Mutating an antibody against an actinomycete protein

The starting design was an antibody Fv modelled against a predicted transcriptional regulator from Actinomycetes, or possibly one domain of it.

Target: MHGLGELEAAVMDVLWREQPLKVRDVLDRLETGKKLAYTTVMTVLDNLHRKGWVTRELEGKAYRYEPALSRAEAAARTVRDVLVSSGDPEAVLMHFAQSATERESELLRRALPKKKRSSAS

Starting design: VH: EVQLVESGGGLVQPGGSLRLSCAASGFTFSDYIMNWVRQAPGKGLEWVGQIFPSTYDGTTHYAESVKGRFTISRDDSKNSLYLQMNSLKTEDTAVYYCARYSVRYRDGFYWGQGTTVTVSS VL: DIVMTQTPLSLSVTPGQPASISCKSSQSFEDGLRILMYNWVLQKPGQSPQRLIYEASKRFSGVPDRFSGSGSGTDFTLKISRVEAEDVGVYYCMQIVDGLTFGQGTKLEIK

A model of the two together, with the target as the first chain:
Amino acid sequence: MHGLGELEAAVMDVLWREQPLKVRDVLDRLETGKKLAYTTVMTVLDNLHRKGWVTRELEGKAYRYEPALSRAEAAARTVRDVLVSSGDPEAVLMHFAQSATERESELLRRALPKKKRSSAS
Amino acid sequence: EVQLVESGGGLVQPGGSLRLSCAASGFTFSDYIMNWVRQAPGKGLEWVGQIFPSTYDGTTHYAESVKGRFTISRDDSKNSLYLQMNSLKTEDTAVYYCARYSVRYRDGFYWGQGTTVTVSS
Amino acid sequence: DIVMTQTPLSLSVTPGQPASISCKSSQSFEDGLRILMYNWVLQKPGQSPQRLIYEASKRFSGVPDRFSGSGSGTDFTLKISRVEAEDVGVYYCMQIVDGLTFGQGTKLEIK
Repeated sequence: MHGLGELEAAVMDVLWREQPLKVRDVLDRLETGKKLAYTTVMTVLDNLHRKGWVTRELEGKAYRYEPALSRAEAAARTVRDVLVSSGDPEAVLMHFAQSATERESELLRRALPKKKRSSAS
Repeated sequence: EVQLVESGGGLVQPGGSLRLSCAASGFTFSDYIMNWVRQAPGKGLEWVGQIFPSTYDGTTHYAESVKGRFTISRDDSKNSLYLQMNSLKTEDTAVYYCARYSVRYRDGFYWGQGTTVTVSS
Repeated sequence: DIVMTQTPLSLSVTPGQPASISCKSSQSFEDGLRILMYNWVLQKPGQSPQRLIYEASKRFSGVPDRFSGSGSGTDFTLKISRVEAEDVGVYYCMQIVDGLTFGQGTKLEIK
């Protein structure tokens, strides 16, 4: 994911599979191959909250976290970020469209809004 | 002004108990991770344990050398941090500092002035 | 778990001369965790510890600009460009990732 560190991305994966979760719950579900400290996961969740990747609410006395965006919405945001940072988003989109599979072309036609009509007045 | 004032230190026999307090002022105490750190005479700094805000379930963590003997608690209504020390040993002789930290505010690790505990027969 | 190793353990410096202290961590973490790893603390004689540097290179308010921090991964360094008499004390590197872990301390003295 653009703009996310490795551990941040792993935490988002946990939350997209199961939400809402407390810090302890996220810690218990991470499969990083390392033993992680509570403070580490707490800091990662705070970073994600600051970046707008998660929301949190007090439930009882403790924060519960959930993704601010669905996995699909987050992926779309990442694509837009890449386009902006490319310096030539039009060229990038043209190359993608020219190389689109038949299935991708069909999905794009179904998903895109109707062409905006010019006003004659 | 941020202030952390430790109290409750004194002379105690091995096997005895002592309760330390830390009075906090000048900041939103309930938002901070609170720590106890100690320093034996002529030695370096040694972490004792920490307690998280209630918004992180008030989770506590301890150094191995004190697990089962020491208990950290907090009373946010009194802006106070506590260290209950049981089964004291001569190696627990130290100056005990309370210290605060916030992942959210990132405003630094502020230290109290310390209170001295002497464990001697 | 995380071990912080400082070198040197003692340093004697002529006033006005530079000083450099190294700290090595047994683990490294991604950049989003720098606030938890790369901290420096000074304990002046007879005083409680005080904060100097966080996130490897950021000075706390009131810390003179002759103090600078640097480093990444597992290696980081505290430098004092021109040592003054008020700089005497013990310098600790510190991490907050898994509890608190301190280096052994480096005692800075004036010749």

Heavy-chain residues are marked HC and light-chain residues LC, while unmarked residues belong to the target. Numbering is sequential along each chain. All structures and binding effects were computed rather than measured, and may be mistaken.

In CDR-H2, HC F52 and HC Y56 lay against the target's Y38 and M42, HC T55 paired with the backbone of Y63, and HC D57 formed a salt bridge with K22. CDR-H3 met the helix carrying M42, D46 and R50, while CDR-L1 reached T39, T43 and the target's amino-terminal segment.

The first design combined HC D57F with HC Y105S, and was predicted to bind the target far worse than the start. Phenylalanine could not replace the aspartate's salt bridge with K22, whereas HC Y105 had only grazed R50. The lost charge was a plausible cause, but no reliable pose emerged to confirm it.

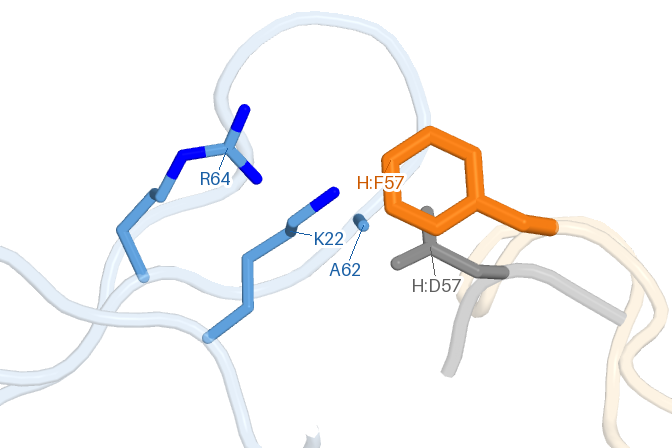
HC D57F laid onto the earlier pose, with the old side chain gray, the new one orange, and target K22, A62 and R64 blue. Each close-up shows one of several predicted models, with close polar atoms joined by dashes; the description keeps to bonds found in a majority of the models.

The complex with the HC Q50I, HC V103L, HC R104W and LC E30V variant was expected to hold far less tightly than the starting one. HC V103 had rested on M42, T43 and D46, and LC E30 had hydrogen-bonded to the backbone of E6 and L7, which a valine side chain cannot do. The variant could not be placed with confidence, so the cause remained open.

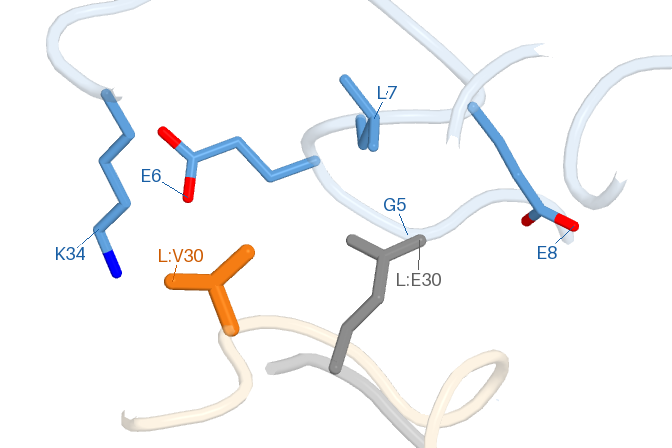
LC E30V beside target G5, E6, L7 and E8.

Against the target, HC S54F, HC D57E, LC G32N and LC I35A made for a better predicted binder. HC E57 kept the K22 salt bridge, packed against K22 and Y38, and added hydrogen bonds to Y38 and the R24 backbone. Glutamate's extra methylene probably supplied the reach, although this mutation was never tested alone. Contacts at the other mutated sites were unchanged, while HC Y56 gained a hydrogen bond to R56. This became the working design.

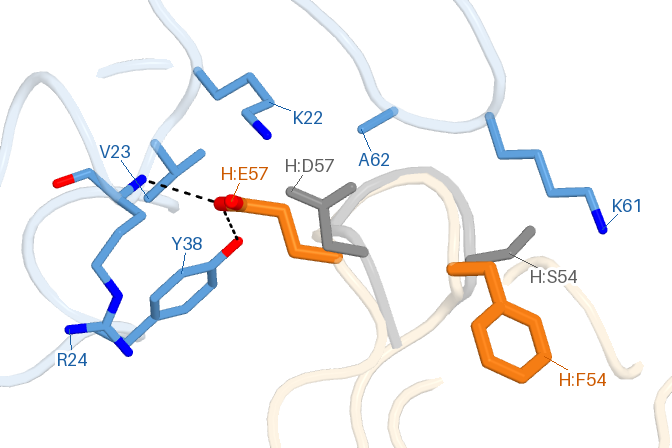
HC D57E and HC S54F with target K22, R24, Y38, K61 and A62.

The HC Y56V and LC E30D variant was computed to bind far worse than the working design. Valine retained the M42 contact and the backbone hydrogen bond to Y38, but lost the tyrosine's packing against V23, Y38 and Y63 and its bond to R56. LC D30 no longer bonded to the backbone of E6 and L7. Both replacements appeared too short.

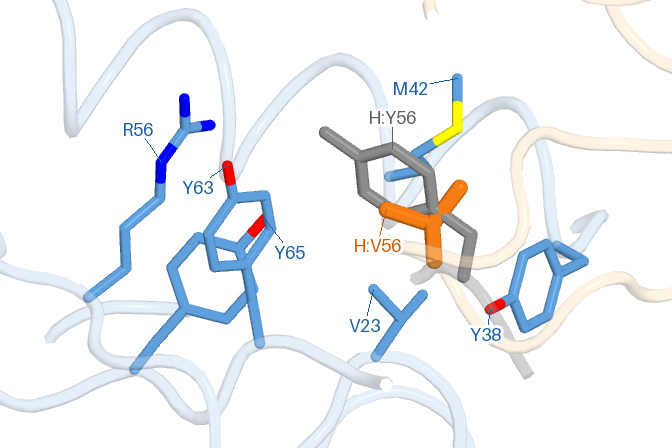
HC Y56V among target V23, Y38, M42, R56 and Y63.

With HC Y56M and LC V97Y, the modelled complex was far less tight than that of the working design. Methionine lacked the ring and hydroxyl of HC Y56, while the new tyrosine added bulk where LC V97 had skimmed A37, T39 and T40. Either might have hurt, but there was no dependable pose to examine.

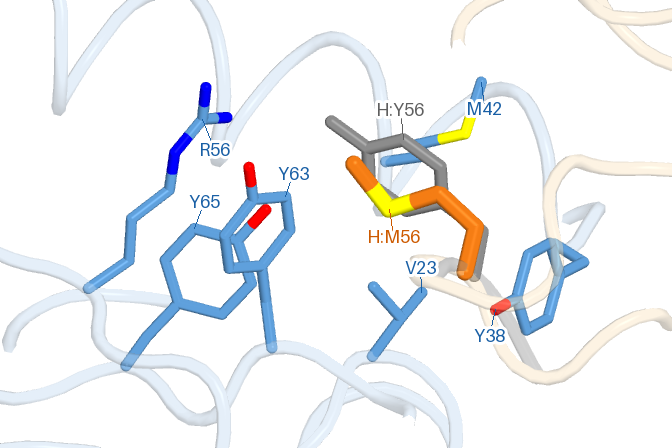
HC Y56M among target V23, Y38, M42, R56 and Y63.

HC E57M and LC E30Q made for a far worse binder in the prediction. Both removed a carboxylate, one paired with K22 and the other lying by the backbone of E6 and L7. The new contacts were uncertain, though losing the salt bridge was again a reasonable suspect.

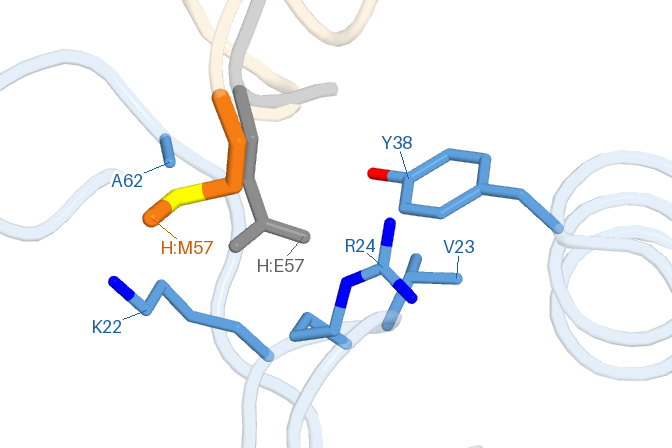
HC E57M laid onto the earlier pose, near target K22, R24 and Y38.

The HC V103D and LC N32Y variant was expected to bind far worse. Valine had packed against M42 and D46, whereas aspartate scarcely reached M42. An acid probably suited neither the nonpolar methionine nor the negative D46. LC Y32 exchanged a backbone hydrogen bond to N47 for contacts with G5 and E8.

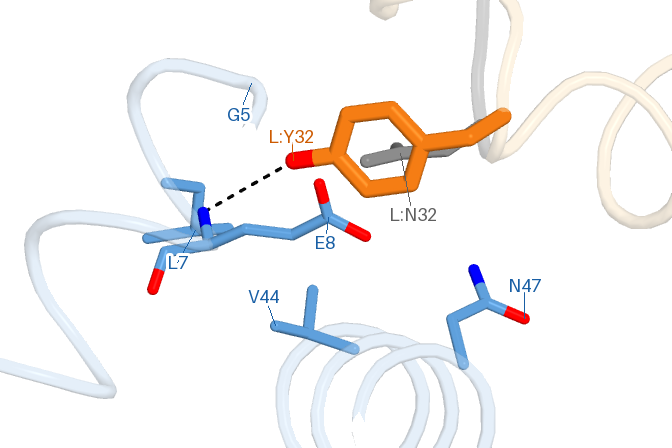
LC N32Y with target G5, E8 and N47.

The complex with the HC T55E and HC Y56W variant was predicted to hold less tightly. HC E55 kept the backbone pairing with Y63 but lost the threonine's contact with L58. Tryptophan preserved much of the aromatic packing and hydrogen-bonded to Y65, yet gave up V23 and R56. The retained packing may explain why this setback was smaller than those involving valine or methionine there.

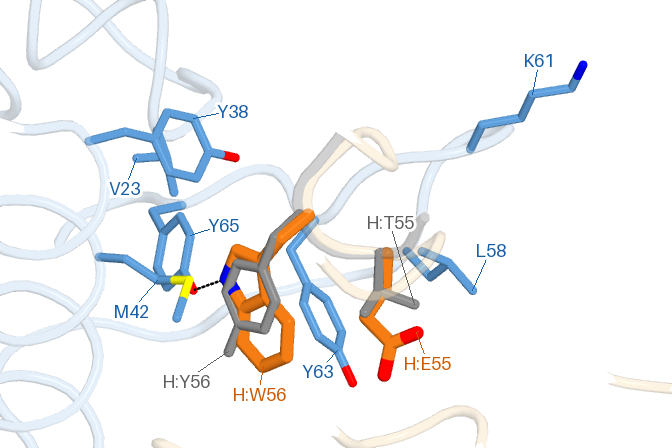
HC Y56W and HC T55E with target Y38, M42, L58, Y63 and Y65.

HC V103I and HC R104Q made for a better computed binder. Isoleucine kept valine's branched, nonpolar character and extended its packing from M42 and D46 to T43. Glutamine preserved the backbone hydrogen bond to R50 while removing a positive charge near R56, which probably eased repulsion. Both mutations entered the working design, their separate contributions unknown.

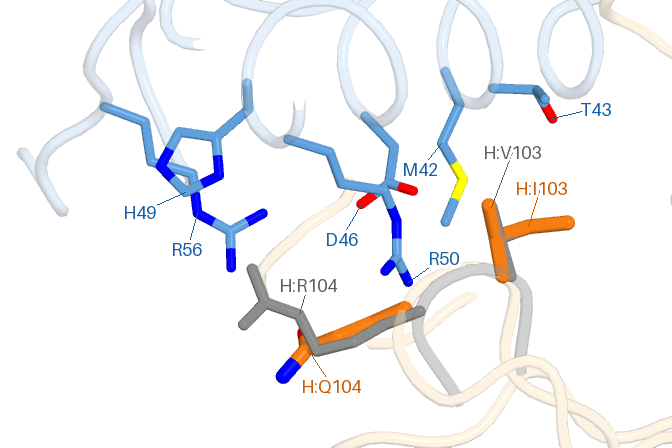
HC V103I and HC R104Q with target M42, T43, D46, R50 and R56.

The HC F54A and LC Y38P variant was predicted to bind better still. Alanine settled against K61, which the bulky phenylalanine had only brushed. LC position 38 made no lasting target contact before or after, so any effect of the proline was presumably indirect. Elsewhere, HC T59 gained a hydrogen bond to R24, LC L33 met V44 and LC L36 met T40, while HC R106 lost its salt bridge with D46. Both mutations were carried forward.

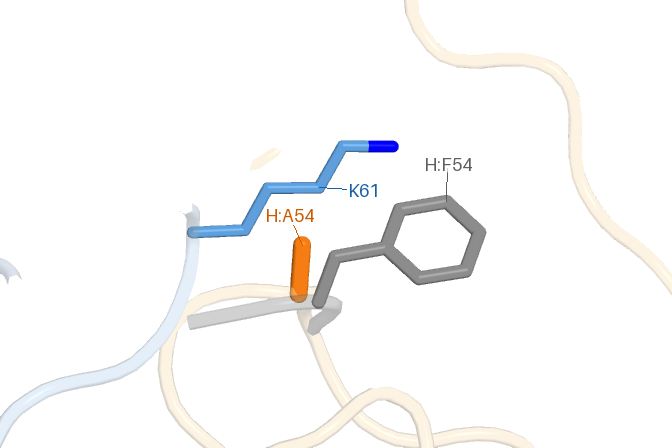
HC F54A beside target K61.

With HC A54S, HC Q104R, LC D31E and LC M37G, the complex was modelled as less tight than the new working design. Serine loosened the K61 contact, arginine restored the like charge near R56, and the bond from HC T59 to R24 disappeared. Neither LC site touched the target consistently, which suggested the HC mutations as the cause without proving it.

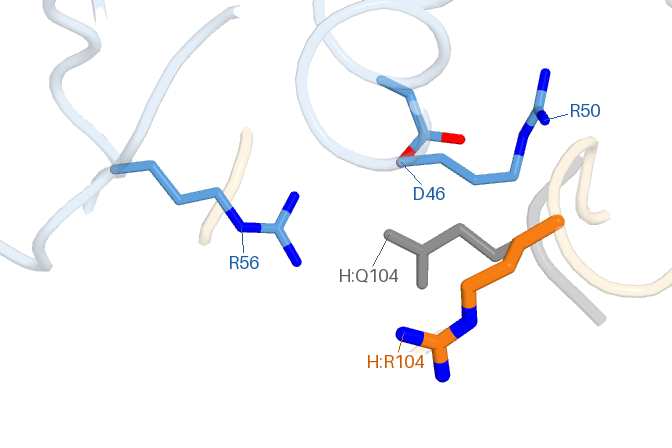
HC Q104R near target D46, R50 and R56.

HC Q104W and LC N32T made for a far worse predicted binder. Tryptophan pressed against M42 and D46, where glutamine had made only glancing contacts, and threonine lost the asparagine's faint touch on G5 and N47. HC T59 again lost its bond to R24, but LC D31 gained a salt bridge with K34. These mixed changes did not explain so large a decline.

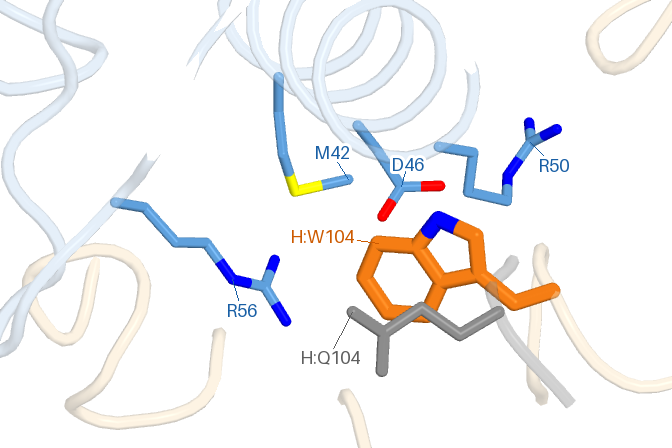
HC Q104W near target M42, D46, R50 and R56.

The variant carrying HC T55Y, HC E57I, HC T59W and HC I103W was computed to bind far worse. It removed the acid facing K22 and put large rings where smaller residues had fitted against Y63, Y38 and M42. Crowding and lost polar bonds were plausible, but no trustworthy pose was obtained.

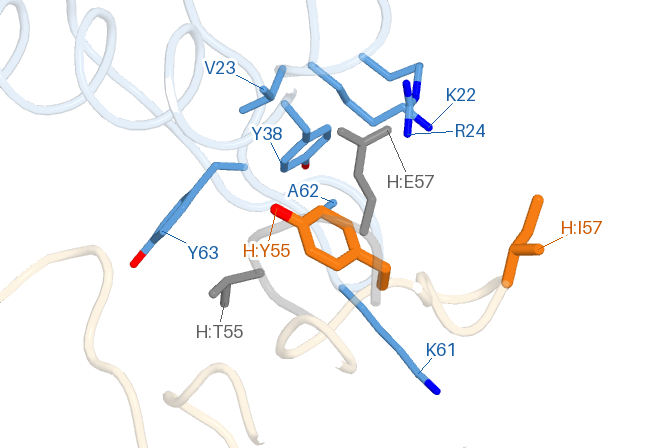
HC E57I and HC T55Y laid onto the earlier pose, near target K22, R24, Y38 and Y63.

The complex with the HC I33V and HC F52Y variant was expected to hold less tightly. The smaller valine lost a marginal contact with M42. Tyrosine kept the phenylalanine's packing on Y38 and M42 and added a hydrogen bond to T39, but the bond from HC T59 to R24 was lost. An added hydrogen bond thus did not ensure a net gain.

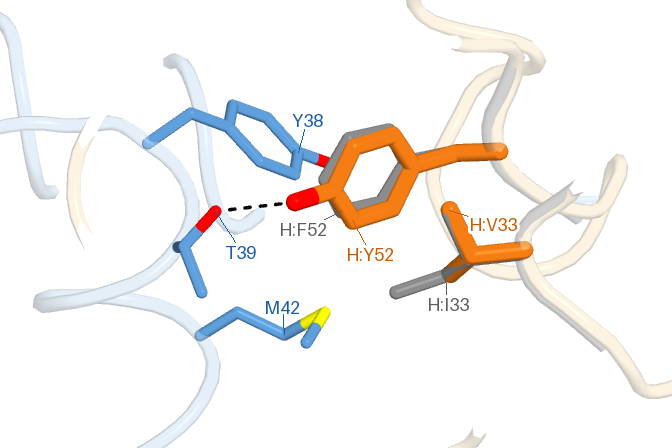
HC F52Y and HC I33V with target Y38, T39 and M42.

The HC A54S and HC Q104P variant was predicted to bind worse. Serine still lay against K61, and proline made a backbone hydrogen bond to R50, which glutamine had only grazed. These local contacts did not explain the result, although HC T59 once more lost its bond to R24.

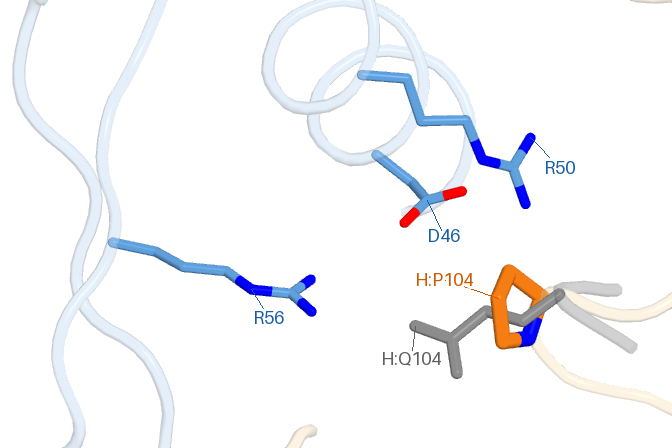
HC Q104P near target D46, R50 and R56.

The best design therefore carried HC S54A, HC D57E, HC V103I, HC R104Q, LC G32N, LC I35A and LC Y38P. It was predicted to bind far better than the start, with moderate confidence in the modelled interface.

Final design: VH: EVQLVESGGGLVQPGGSLRLSCAASGFTFSDYIMNWVRQAPGKGLEWVGQIFPATYEGTTHYAESVKGRFTISRDDSKNSLYLQMNSLKTEDTAVYYCARYSIQYRDGFYWGQGTTVTVSS VL: DIVMTQTPLSLSVTPGQPASISCKSSQSFEDNLRALMPNWVLQKPGQSPQRLIYEASKRFSGVPDRFSGSGSGTDFTLKISRVEAEDVGVYYCMQIVDGLTFGQGTKLEIK

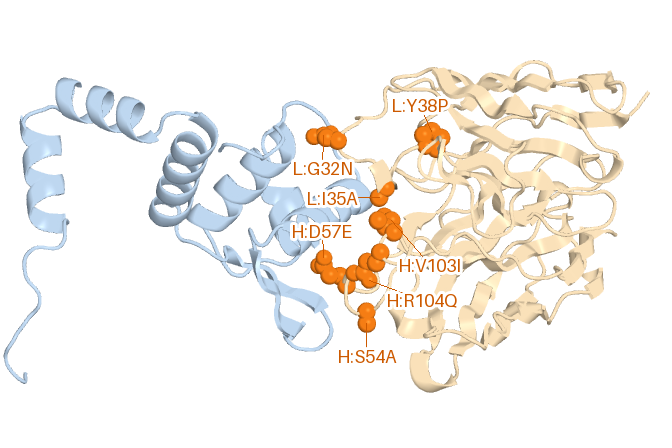
The final complex, with the target pale blue, the binder pale orange and side chains that differ from the start as orange spheres.

The predictions favored an interface centred on CDR-H2, with aromatic HC F52 and HC Y56 against Y38 and M42, a long acid at HC 57 reaching K22, and threonines at HC 55 and HC 59 bonding to the Y63 backbone and R24. They also favored a small alanine at HC 54, nonpolar isoleucine at HC 103 against M42, and neutral glutamine at HC 104 near the target's arginines. LC L33 and LC L36 added packing along the helix from T40 to V44.

Although mutations were always tested in groups, the predictions argued against removing the acid at HC 57, replacing HC Y56 or LC E30, putting charge or large rings at HC 103 or HC 104, and disturbing the bond between HC T59 and R24.